Designing a nanobody against POP5

A phenylalanine on a helix near the end of the target chain sits amid leucines, other phenylalanines and several glutamates, forming an oily patch with an acidic rim. The target is ribonuclease P/MRP protein subunit POP5 from Reduviidae, possibly a single domain of it, and the binder is a nanobody. All structures and outcomes here come from computed predictions, not measured affinities.

Target sequence: MVRFKNRYVAVEVKPEKSSKDFKKLSGKELSRQILCVVSRLHGEFGLAAVRHGFSVSYCNEITHIAIIRVRHGPHKIVTSSFPAITSLGNVQAKINTLYVGGTLHQCYKMILKHQKESLLKLLPSIKEEERLFFEEEFLNLGGFLTKKQRDK

Starting nanobody: QVQLVETGGGLVQAGGSLRLSCAASGNISDFIIMGWYRQAPGKQRELVAAIQSNGRTRYADSVQGRFTISRDNAKNAVYLQMNSLTPEDTAVYFCNAIRFDEDSPLEPVAYWGQGTQVTVSS

Computed backbone of the complex, before any changes:
């Protein structure tokens, strides 16, 4: 039995214009657009290599942060296709890779660490117990993750 | 740009009450956290009270039970009711609000008011 290694690609989707029309990031639409562009750039063989094990494992509709699961190796086909993605639905947007990890948990920890560090720069007098109160709001990124998962 | 304007400060006798108001130029429903900080002469700025978008609140130990933070989305304002005031509450009080940056959603952005003086006399 072969164990398949995955990669988890944390991405940021940025609208090219400050349009309020791009208010919610759809994981289904993101998935469809990525696979469409992979098919266009790499043909059926590239698409087949990527499609197996491909999913959008986390998608925050408000922050526009998503995590894409893909097999190790084929993940490079996905990330190399991002520059060719210029829209999602009716809105011009681009996809930036933030981090590539071996687990979803590693990507989640990277996001939390970044937001925690940014918060500490803004509010340098925060005590530990106050920090947890502020982090609760940051961790409630569209209700995707449970509190137990965030604490790990 | 978001502007925060504090009102309601002033001079009050020990044991008295004051209500601070913070009016925002933007829609406060866009902020994930709003709160009040204070800074007494020669001291560091400290958190007094904070309120999350879902209404959950947090208070400094020194003000617990005496101060109440609330928000009113319809009036686009945050309030701090301060009761049983003591001279140790004398400080400049600052309104604060936090949201995610529109262009960098991993980056929180904080907005601060100019502050309002609260002086509690014996």
């Amino acid at each position: 039995m072969v164990r398949f290694k995955n990669r988890y690609v944390a991405v940021e989707v940025k609208p090219e214009k400050s349009s309020k029309d791009f208010k919610k990031l759809s994981g289904k639409e993101l998935s469809r657009q990525i696979l469409c562009v992979v098919s266009r750039l790499h043909g059926e063989f590239g698409l087949a290599a990527v499609r197996h094990g491909f999913s959008v494992s986390y998608c925050n509709e408000i922050t526009h942060i998503a995590i894409i699961r893909v097999r190790h190796g084929p993940h490079k086909i996905v990330t190399s296709s991002f520059p060719a993605i210029t829209s999602l639905g009716n809105v011009q947007a681009k996809i930036n890779t933030l981090y590539v990890g071996g687990t979803l948990h590693q990507c989640y920890k990277m996001i939390l660490k970044h937001q925690k560090e940014s918060l500490l720069k803004l509010l340098p007098s925060i005590k530990e117990e106050e920090r947890l109160f502020f982090e609760e709001e940051f961790l409630n990124l569209g209700g995707f993750l449970t509190k137990k998962q965030r604490d790990k | 740009q978001v502007q925060l304007v504090e009102t309601g400060g002033g001079l009050v006798q020990a044991g008295g009450s004051l209500r601070l108001s913070c009016a925002a130029s933007g829609n406060i429903s866009d902020f994930i956290i709003m709160g009040w900080y204070r800074q007494a002469p020669g001291k560091q700025r400290e958190l007094v009270a904070a309120i999350q978008s879902n209404g959950r609140t947090r208070y400094a130990d020194s003000v617990q039970g005496r101060f109440t933070i609330s928000r009113d989305n319809a009036k686009n304002a945050v309030y701090l009711q301060m009761n049983s005031l003591t001279p140790e509450d004398t400080a400049v009080y600052f309104c604060n609000a936090i949201r995610f940056d529109e262009d960098s959603p991993l980056e929180p952005v904080a907005y601060w008011g100019q502050g309002t003086q609260v002086t509690v006399s014996s």

That phenylalanine is the target's Phe138, contacted at the outset by the binder's CDR1 and CDR3, while CDR2 faces target Phe133 and the glutamates. Numbering runs sequentially along each chain, without an antibody scheme. Mutations are always in the binder, and each mutant is compared with the parent sequence, the best design up to that point.

1. Q: What is your best estimate: does F100I/P105I strengthen, weaken or preserve binding? A: Weakens it, by this prediction. In the parent's CDR3, Phe100 rests on target Thr63 and Phe138, and Pro105 on target Glu12 and Thr63. The mutant has no reliable modelled pose. Losing proline's restraint on the loop may matter, but the two mutations cannot be separated.

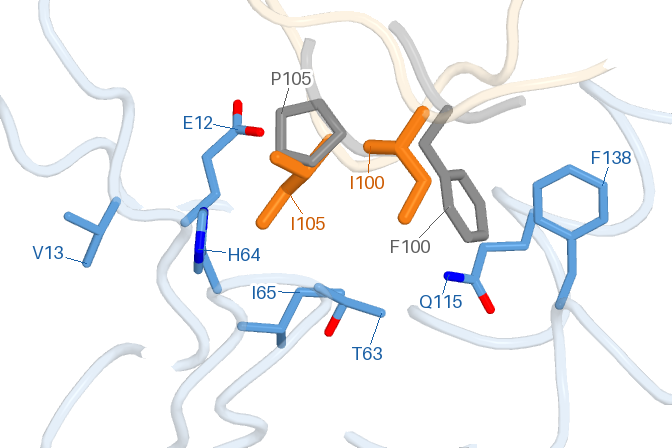
F100I and P105I near Glu12, Thr63 and Phe138, with old side chains in gray, new ones in orange and target residues in blue. Throughout, dashed lines are the polar contacts of just the one model drawn; only those that persist from model to model count as bonds in the text.

2. Q: Does Q52S/P108I show enhanced predicted affinity over the parent sequence? A: Yes, greatly enhanced. In CDR3, Pro108 touches target Ser118, Leu122 and Phe138; Ile108 lies against Gln115, Leu119, Leu122 and Phe138 and makes a backbone hydrogen bond to Ser118. Isoleucine offers a branched hydrophobic group and the backbone NH that proline lacks, plausibly suiting this pocket. In CDR2, the smaller Ser52 keeps glutamine's contact with target Glu137 but loses its hold on Phe133, which binder Ile33 now touches. Both mutations are carried forward, with neither's share isolated.

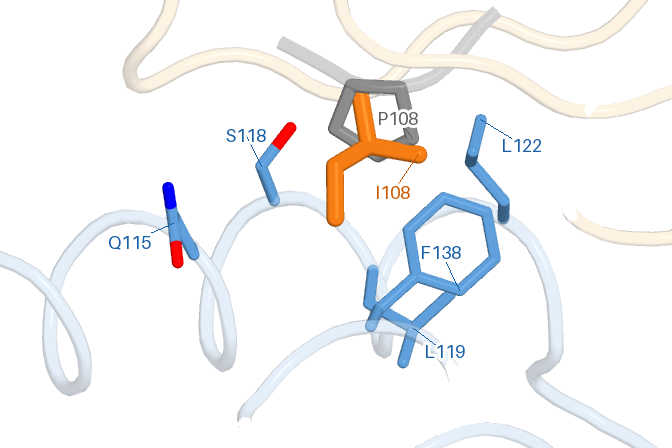
P108I among target Gln115, Ser118, Leu119, Leu122 and Phe138.

3. Q: Relative to the parent sequence, would N54R/D103E be expected to raise or lower binding? A: Lower it, most likely. Asn54 in CDR2 only grazes target Glu137, whereas arginine forms a salt bridge with it, and Glu103 in CDR3 gains a backbone hydrogen bond to target Lys14. Binder Tyr37 and Ala50 lose contact with target Ile126 and Phe133, respectively, but the contacts do not clearly explain the decline.

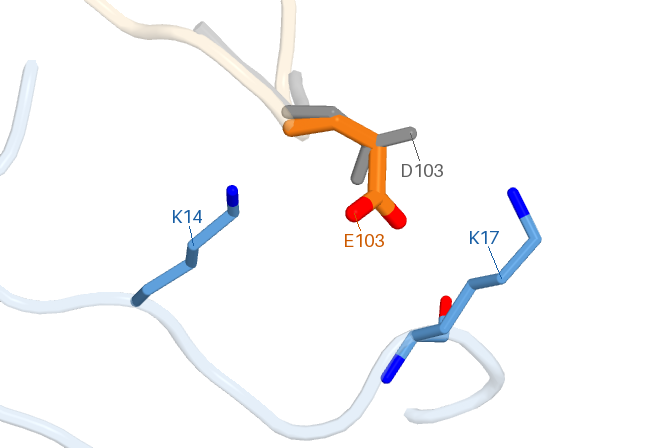
D103E beside target Lys14 and Lys17.

4. Q: Which better describes N54R/I98Y/D103E: a stronger predicted binder than the parent sequence, or a weaker one? A: Neither; it is about equivalent. Ile98 in CDR3 contacts target Phe134 and Phe138, and the larger tyrosine also reaches Leu122 and Leu123. Only this mutation differs from mutant 3, so Tyr98 appears to offset that loss, perhaps by covering more hydrophobic surface. The parent sequence stays.

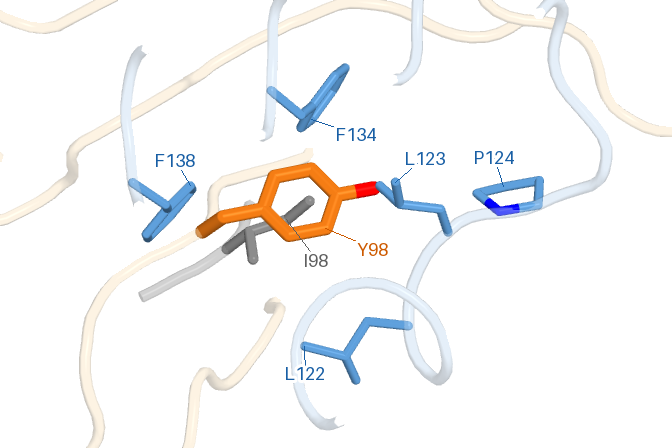
I98Y with target Leu122, Leu123, Phe134 and Phe138.

5. Q: True or false: R56L/I108Y/A110P is predicted to outperform the parent sequence. A: False, it would fall far short. No dependable pose emerges. Leucine cannot make the salt bridges that CDR2's Arg56 forms with target Glu136 and Glu137, tyrosine may be too bulky for the Ile108 pocket, and proline could distort CDR3 where Ala110 meets target Leu122. Any of these might be responsible.

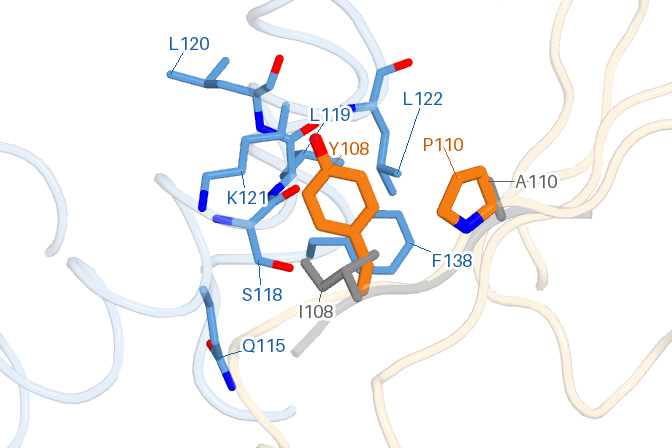
I108Y and A110P laid onto the parent's pose, near target Ser118, Leu119, Leu122 and Phe138.

6. Q: By your estimate, does R58A/D103P strengthen, weaken or preserve binding? A: Weakens it sharply, in the prediction. Like arginine, Ala58 in CDR2 touches target Phe133, and Pro103 gains a backbone hydrogen bond to target Lys14, while binder Ile108 loses Gln115. These shifts hardly account for the drop. Removing a positive charge near target Glu129 or stiffening CDR3 may contribute.

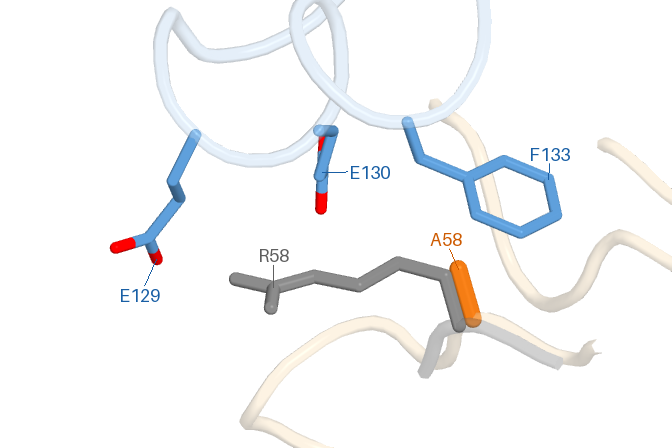
R58A near target Glu129, Glu130 and Phe133.

7. Q: Is the predicted affinity of T57V/D103Y enhanced over the parent sequence? A: No, greatly diminished. Position 57 in CDR2 just brushes target Phe133 with either side chain. Tyr103 gains a hydrogen bond to the backbone of target Lys17, while binder Tyr37 loses Ile126. The contacts leave the result unexplained, though mutants 6 and 7 both remove a negative charge near the target's lysines.

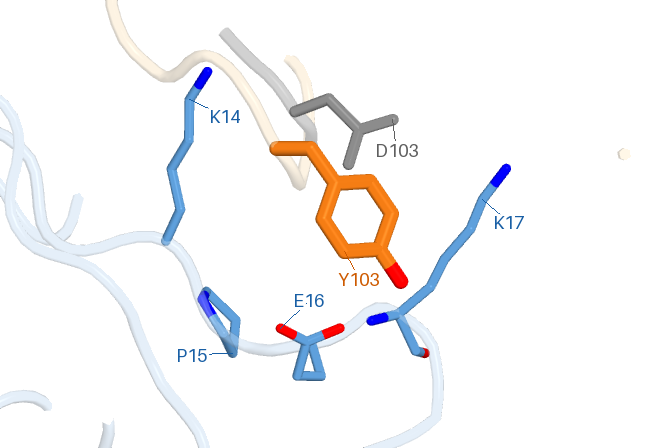
D103Y alongside target Lys14 through Lys17.

8. Q: Would T57F/F100Y/D103E be expected to raise or lower binding relative to the parent sequence? A: Raise it, most likely. Like phenylalanine, Tyr100 contacts target Thr63 and Phe138, but it trades Gln115 for Ile62 and hydrogen-bonds to the Phe138 backbone. Glu103, longer than aspartate, forms a salt bridge and a backbone hydrogen bond with target Lys14. Phe57 remains peripheral. The new polar links may help, though no single mutation can be credited, and all three are carried forward.

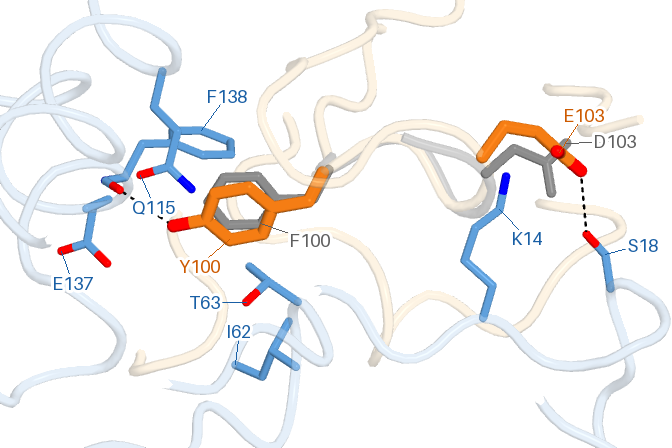
F100Y and D103E with target Lys14, Ile62, Thr63 and Phe138.

9. Q: Is E107P/I108N better described as a stronger or a weaker predicted binder than the parent sequence? A: A much weaker one. Its placement on the target is uncertain. Proline cannot reproduce the side-chain hydrogen bonding available to Glu107 beside target Ser118, and asparagine puts a polar amide where Ile108 meets target Leu119, Leu122 and Phe138. Either could unsettle this stretch of CDR3.

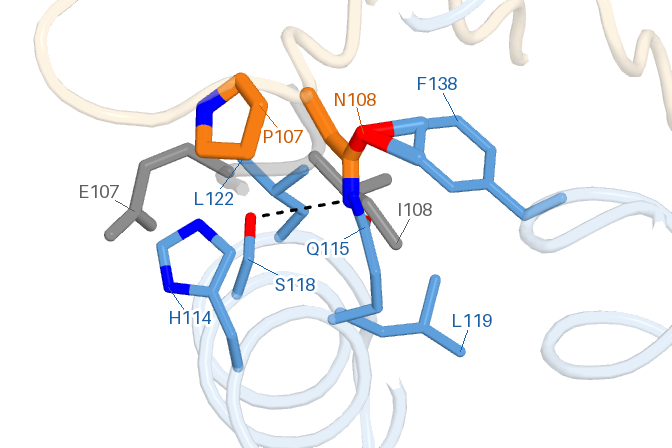
E107P and I108N near target Ser118, Leu119, Leu122 and Phe138.

10. Q: True or false: I32N/I98V/I108H would be expected to outperform the parent sequence. A: False, it would badly underperform. The model finds no trustworthy pose. In the parent, Ile32 of CDR1, Ile98 and Ile108 all touch target Phe138. Making two of them polar and shortening the third probably erodes the hydrophobic cluster around that ring.

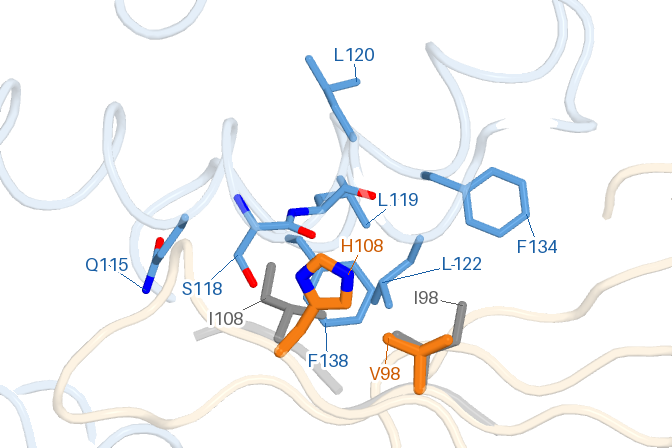
I98V and I108H laid onto the parent's pose, near target Leu122, Phe134 and Phe138.

11. Q: Would you estimate that N54R/I98Y strengthens, weakens or preserves binding? A: Preserves it, by this prediction. Arg54 replaces a hydrogen bond to target Glu137 with a salt bridge, and Tyr98 again reaches target Leu122 and Leu123. However, binder Tyr37, Leu47 and Glu103 lose their links to target Ile126, Phe134 and Lys14, respectively. Gains and losses may cancel, and the parent sequence stays.

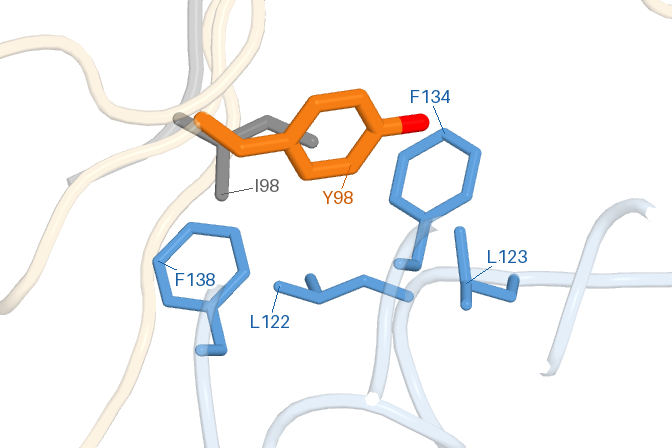
I98Y against target Leu122, Leu123, Phe134 and Phe138.

12. Q: Does N54R/D101S show enhanced computed affinity over the parent sequence? A: Yes, enhanced. Arg54 again pairs with target Glu137, and binder Ser52 gains a hydrogen bond to it, although Glu103 loses its salt bridge to target Lys14. Position 101 in CDR3 has no lasting target contact before or after. Both mutations make the binder less negative, which may suit the acidic rim, but the same salt bridge brings no net gain in mutants 3, 4 and 11, so it cannot take the credit alone. Both mutations are carried forward.

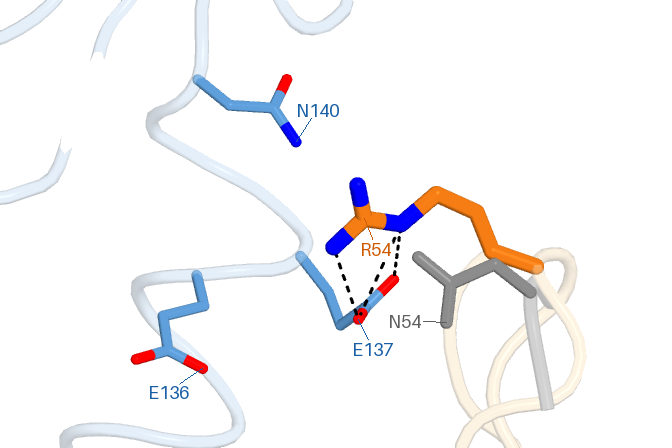
N54R near target Glu136, Glu137 and Asn140.

13. Q: Should E102P/V109I raise or lower predicted binding relative to the parent sequence? A: Neither; it would likely leave binding unchanged. Before and after, these CDR3 positions merely skim the target, 102 at Lys14 and 109 at Leu122. That probably explains the tolerance, and the parent sequence is retained.

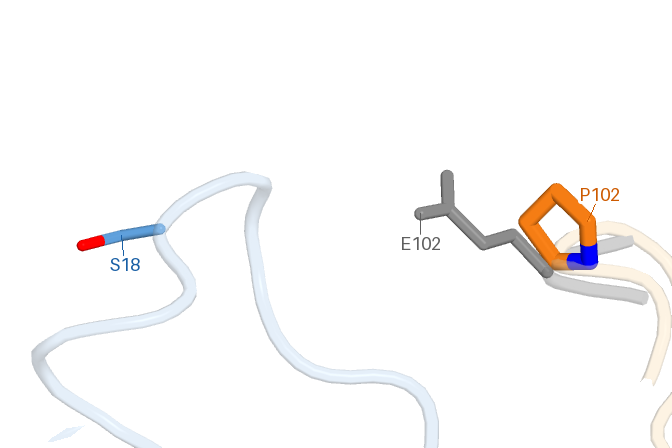
E102P near target Ser18.

14. Q: Compared with the parent sequence, is I33Y/R56K modelled as a stronger binder or a weaker one? A: A far weaker one. Ile33 in CDR1 contacts target Phe133, Phe134, Glu137 and Phe138. Tyrosine keeps the three rings but loses Glu137, as does neighbouring binder Ile32. Lys56, though still positive, only touches Glu137, giving up both of arginine's salt bridges and its Phe133 contact. Crowding by tyrosine or lysine's shorter reach could be responsible.

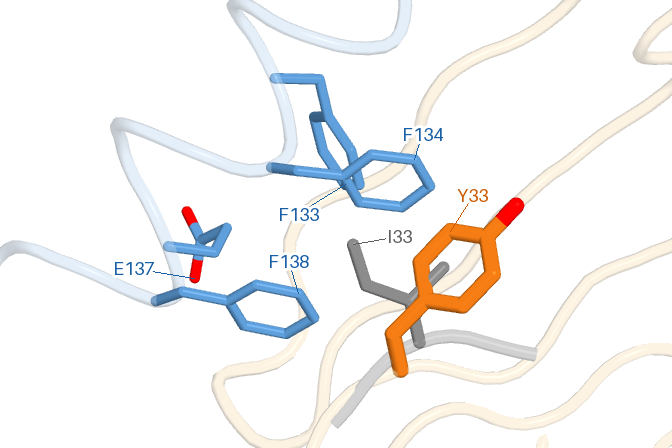
I33Y facing target Phe133, Phe134, Glu137 and Phe138.

15. Q: True or false: F57I/Y100T would outperform the parent sequence in predicted binding. A: False, the two would roughly tie. Thr100 keeps target Thr63 and Phe138 but loses Ile62, Gln115 and the hydrogen bond, while binder Ile32 picks up Ile62. Ile57 stays at the margin. Neither aromatic ring seems essential here, and the parent sequence stands.

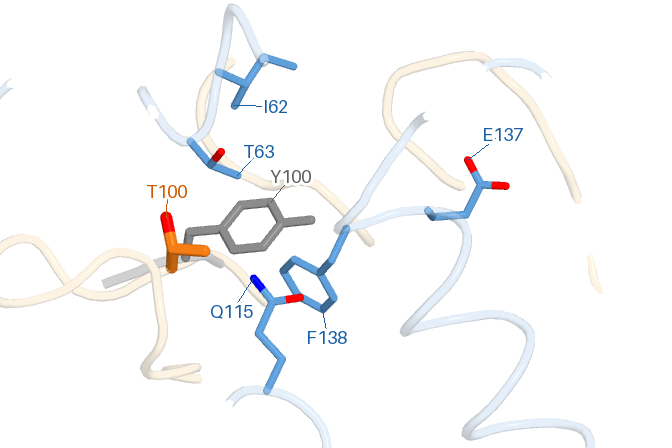
Y100T near target Ile62, Thr63, Gln115 and Phe138.

16. Q: What is your estimate for I32V/R54N/I98R: binding strengthened, weakened or preserved? A: Greatly weakened, by this prediction. No credible pose is found. Valine shortens a side chain touching target Glu137 and Phe138, and asparagine cannot form the Glu137 salt bridge. Arg98 would put a charge against target Phe134 and Phe138, a plausible but unisolated cause, since burying charge is costly.

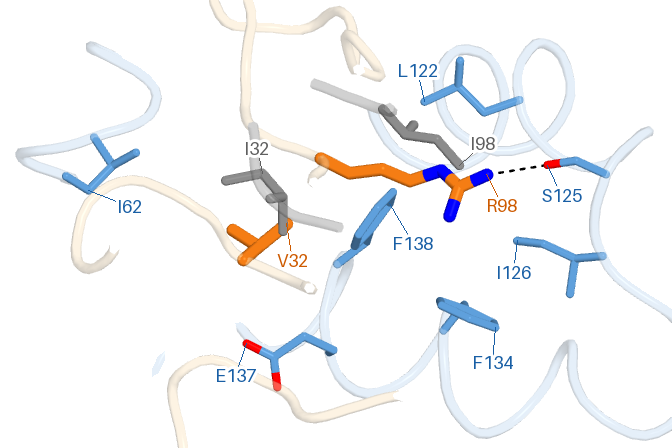
I32V and I98R near target Phe134, Glu137 and Phe138.

17. Q: Is R56F/E102T/E107Q predicted to have enhanced affinity over the parent sequence? A: No, comparable. Phe56 keeps target Phe133 but forfeits the salt bridges to Glu136 and Glu137. Gln107 loses the hydrogen bond to target Ser118, and Thr102 stays peripheral. Those polar links appear dispensable in this combination, perhaps because removing two negative charges compensates. The parent sequence is kept.

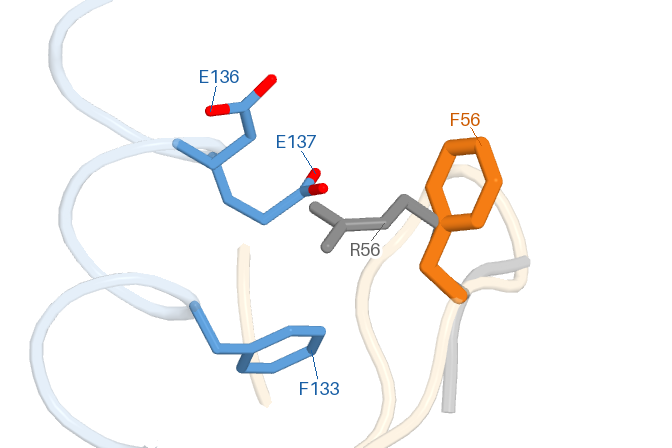
R56F beside target Phe133, Glu136 and Glu137.

18. Q: Relative to the parent sequence, is I32V/R58M/I108L expected to raise or lower binding? A: Lower it, most likely. Val32 retains isoleucine's contacts. Met58 lies against target Glu129, Glu130 and Phe133 but cannot keep arginine's salt bridge to Glu129. Leu108 holds the backbone hydrogen bond to target Ser118 yet loses Leu122. The missing charge or the altered branching may explain the decline.

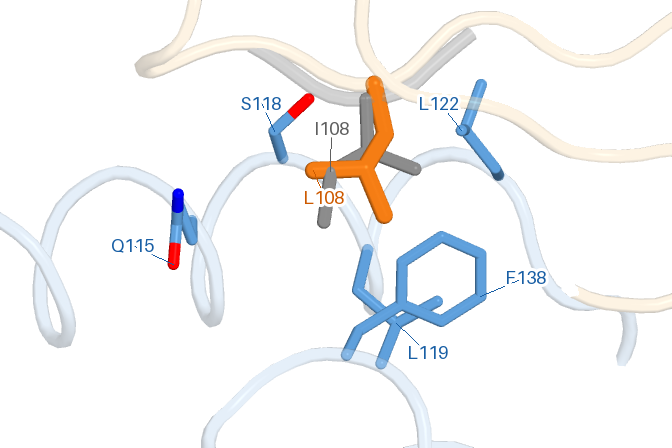
I108L among target Gln115, Ser118, Leu119, Leu122 and Phe138.

The best design overall is mutant 12, which carries Q52S/N54R/T57F/F100Y/D101S/D103E/P108I. It is predicted to bind far better than the starting nanobody, with a confidently modelled interface.

Final nanobody: QVQLVETGGGLVQAGGSLRLSCAASGNISDFIIMGWYRQAPGKQRELVAAISSRGRFRYADSVQGRFTISRDNAKNAVYLQMNSLTPEDTAVYFCNAIRYSEESPLEIVAYWGQGTQVTVSS

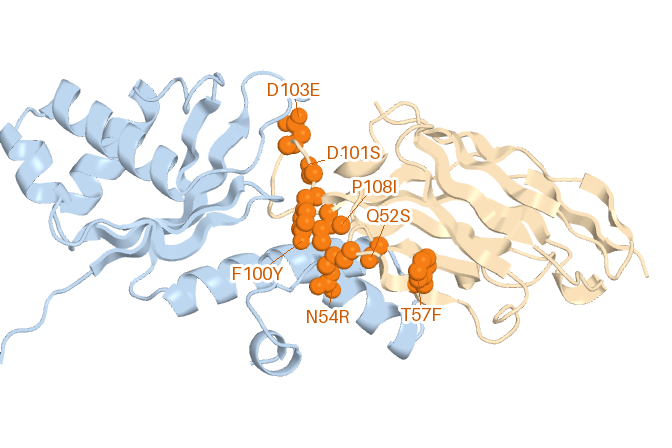
The whole final complex, with the target in pale blue, the binder in pale orange and side chains that differ from the start as orange spheres.

The predictions favor a binder that surrounds target Phe138 with hydrophobic side chains. Isoleucines at binder positions 32, 33 and 98 cover this ring and its neighbours, with tyrosine tolerated at 98. Ile108 fits against target Leu119, Leu122 and Phe138 while its backbone bonds to Ser118. Position 100 accepts tyrosine or threonine, and Pro105 and Leu106 extend the CDR3 contact toward target Thr63 and His114.

At the acidic rim, the predictions favor a small Ser52 and arginines at binder positions 54, 56 and 58, facing target Glu137, Glu136 and Glu129, although phenylalanine can serve at 56. An acidic residue at 103 seems preferable near target Lys14, while positions 57, 102 and 109 look permissive.

The changes to avoid, each seen only alongside other mutations, are polar or charged replacements at 32, 98 or 108, bulky rings at 33 or 108, loss of Arg58 or Pro105, and new prolines at 103, 107 or 110.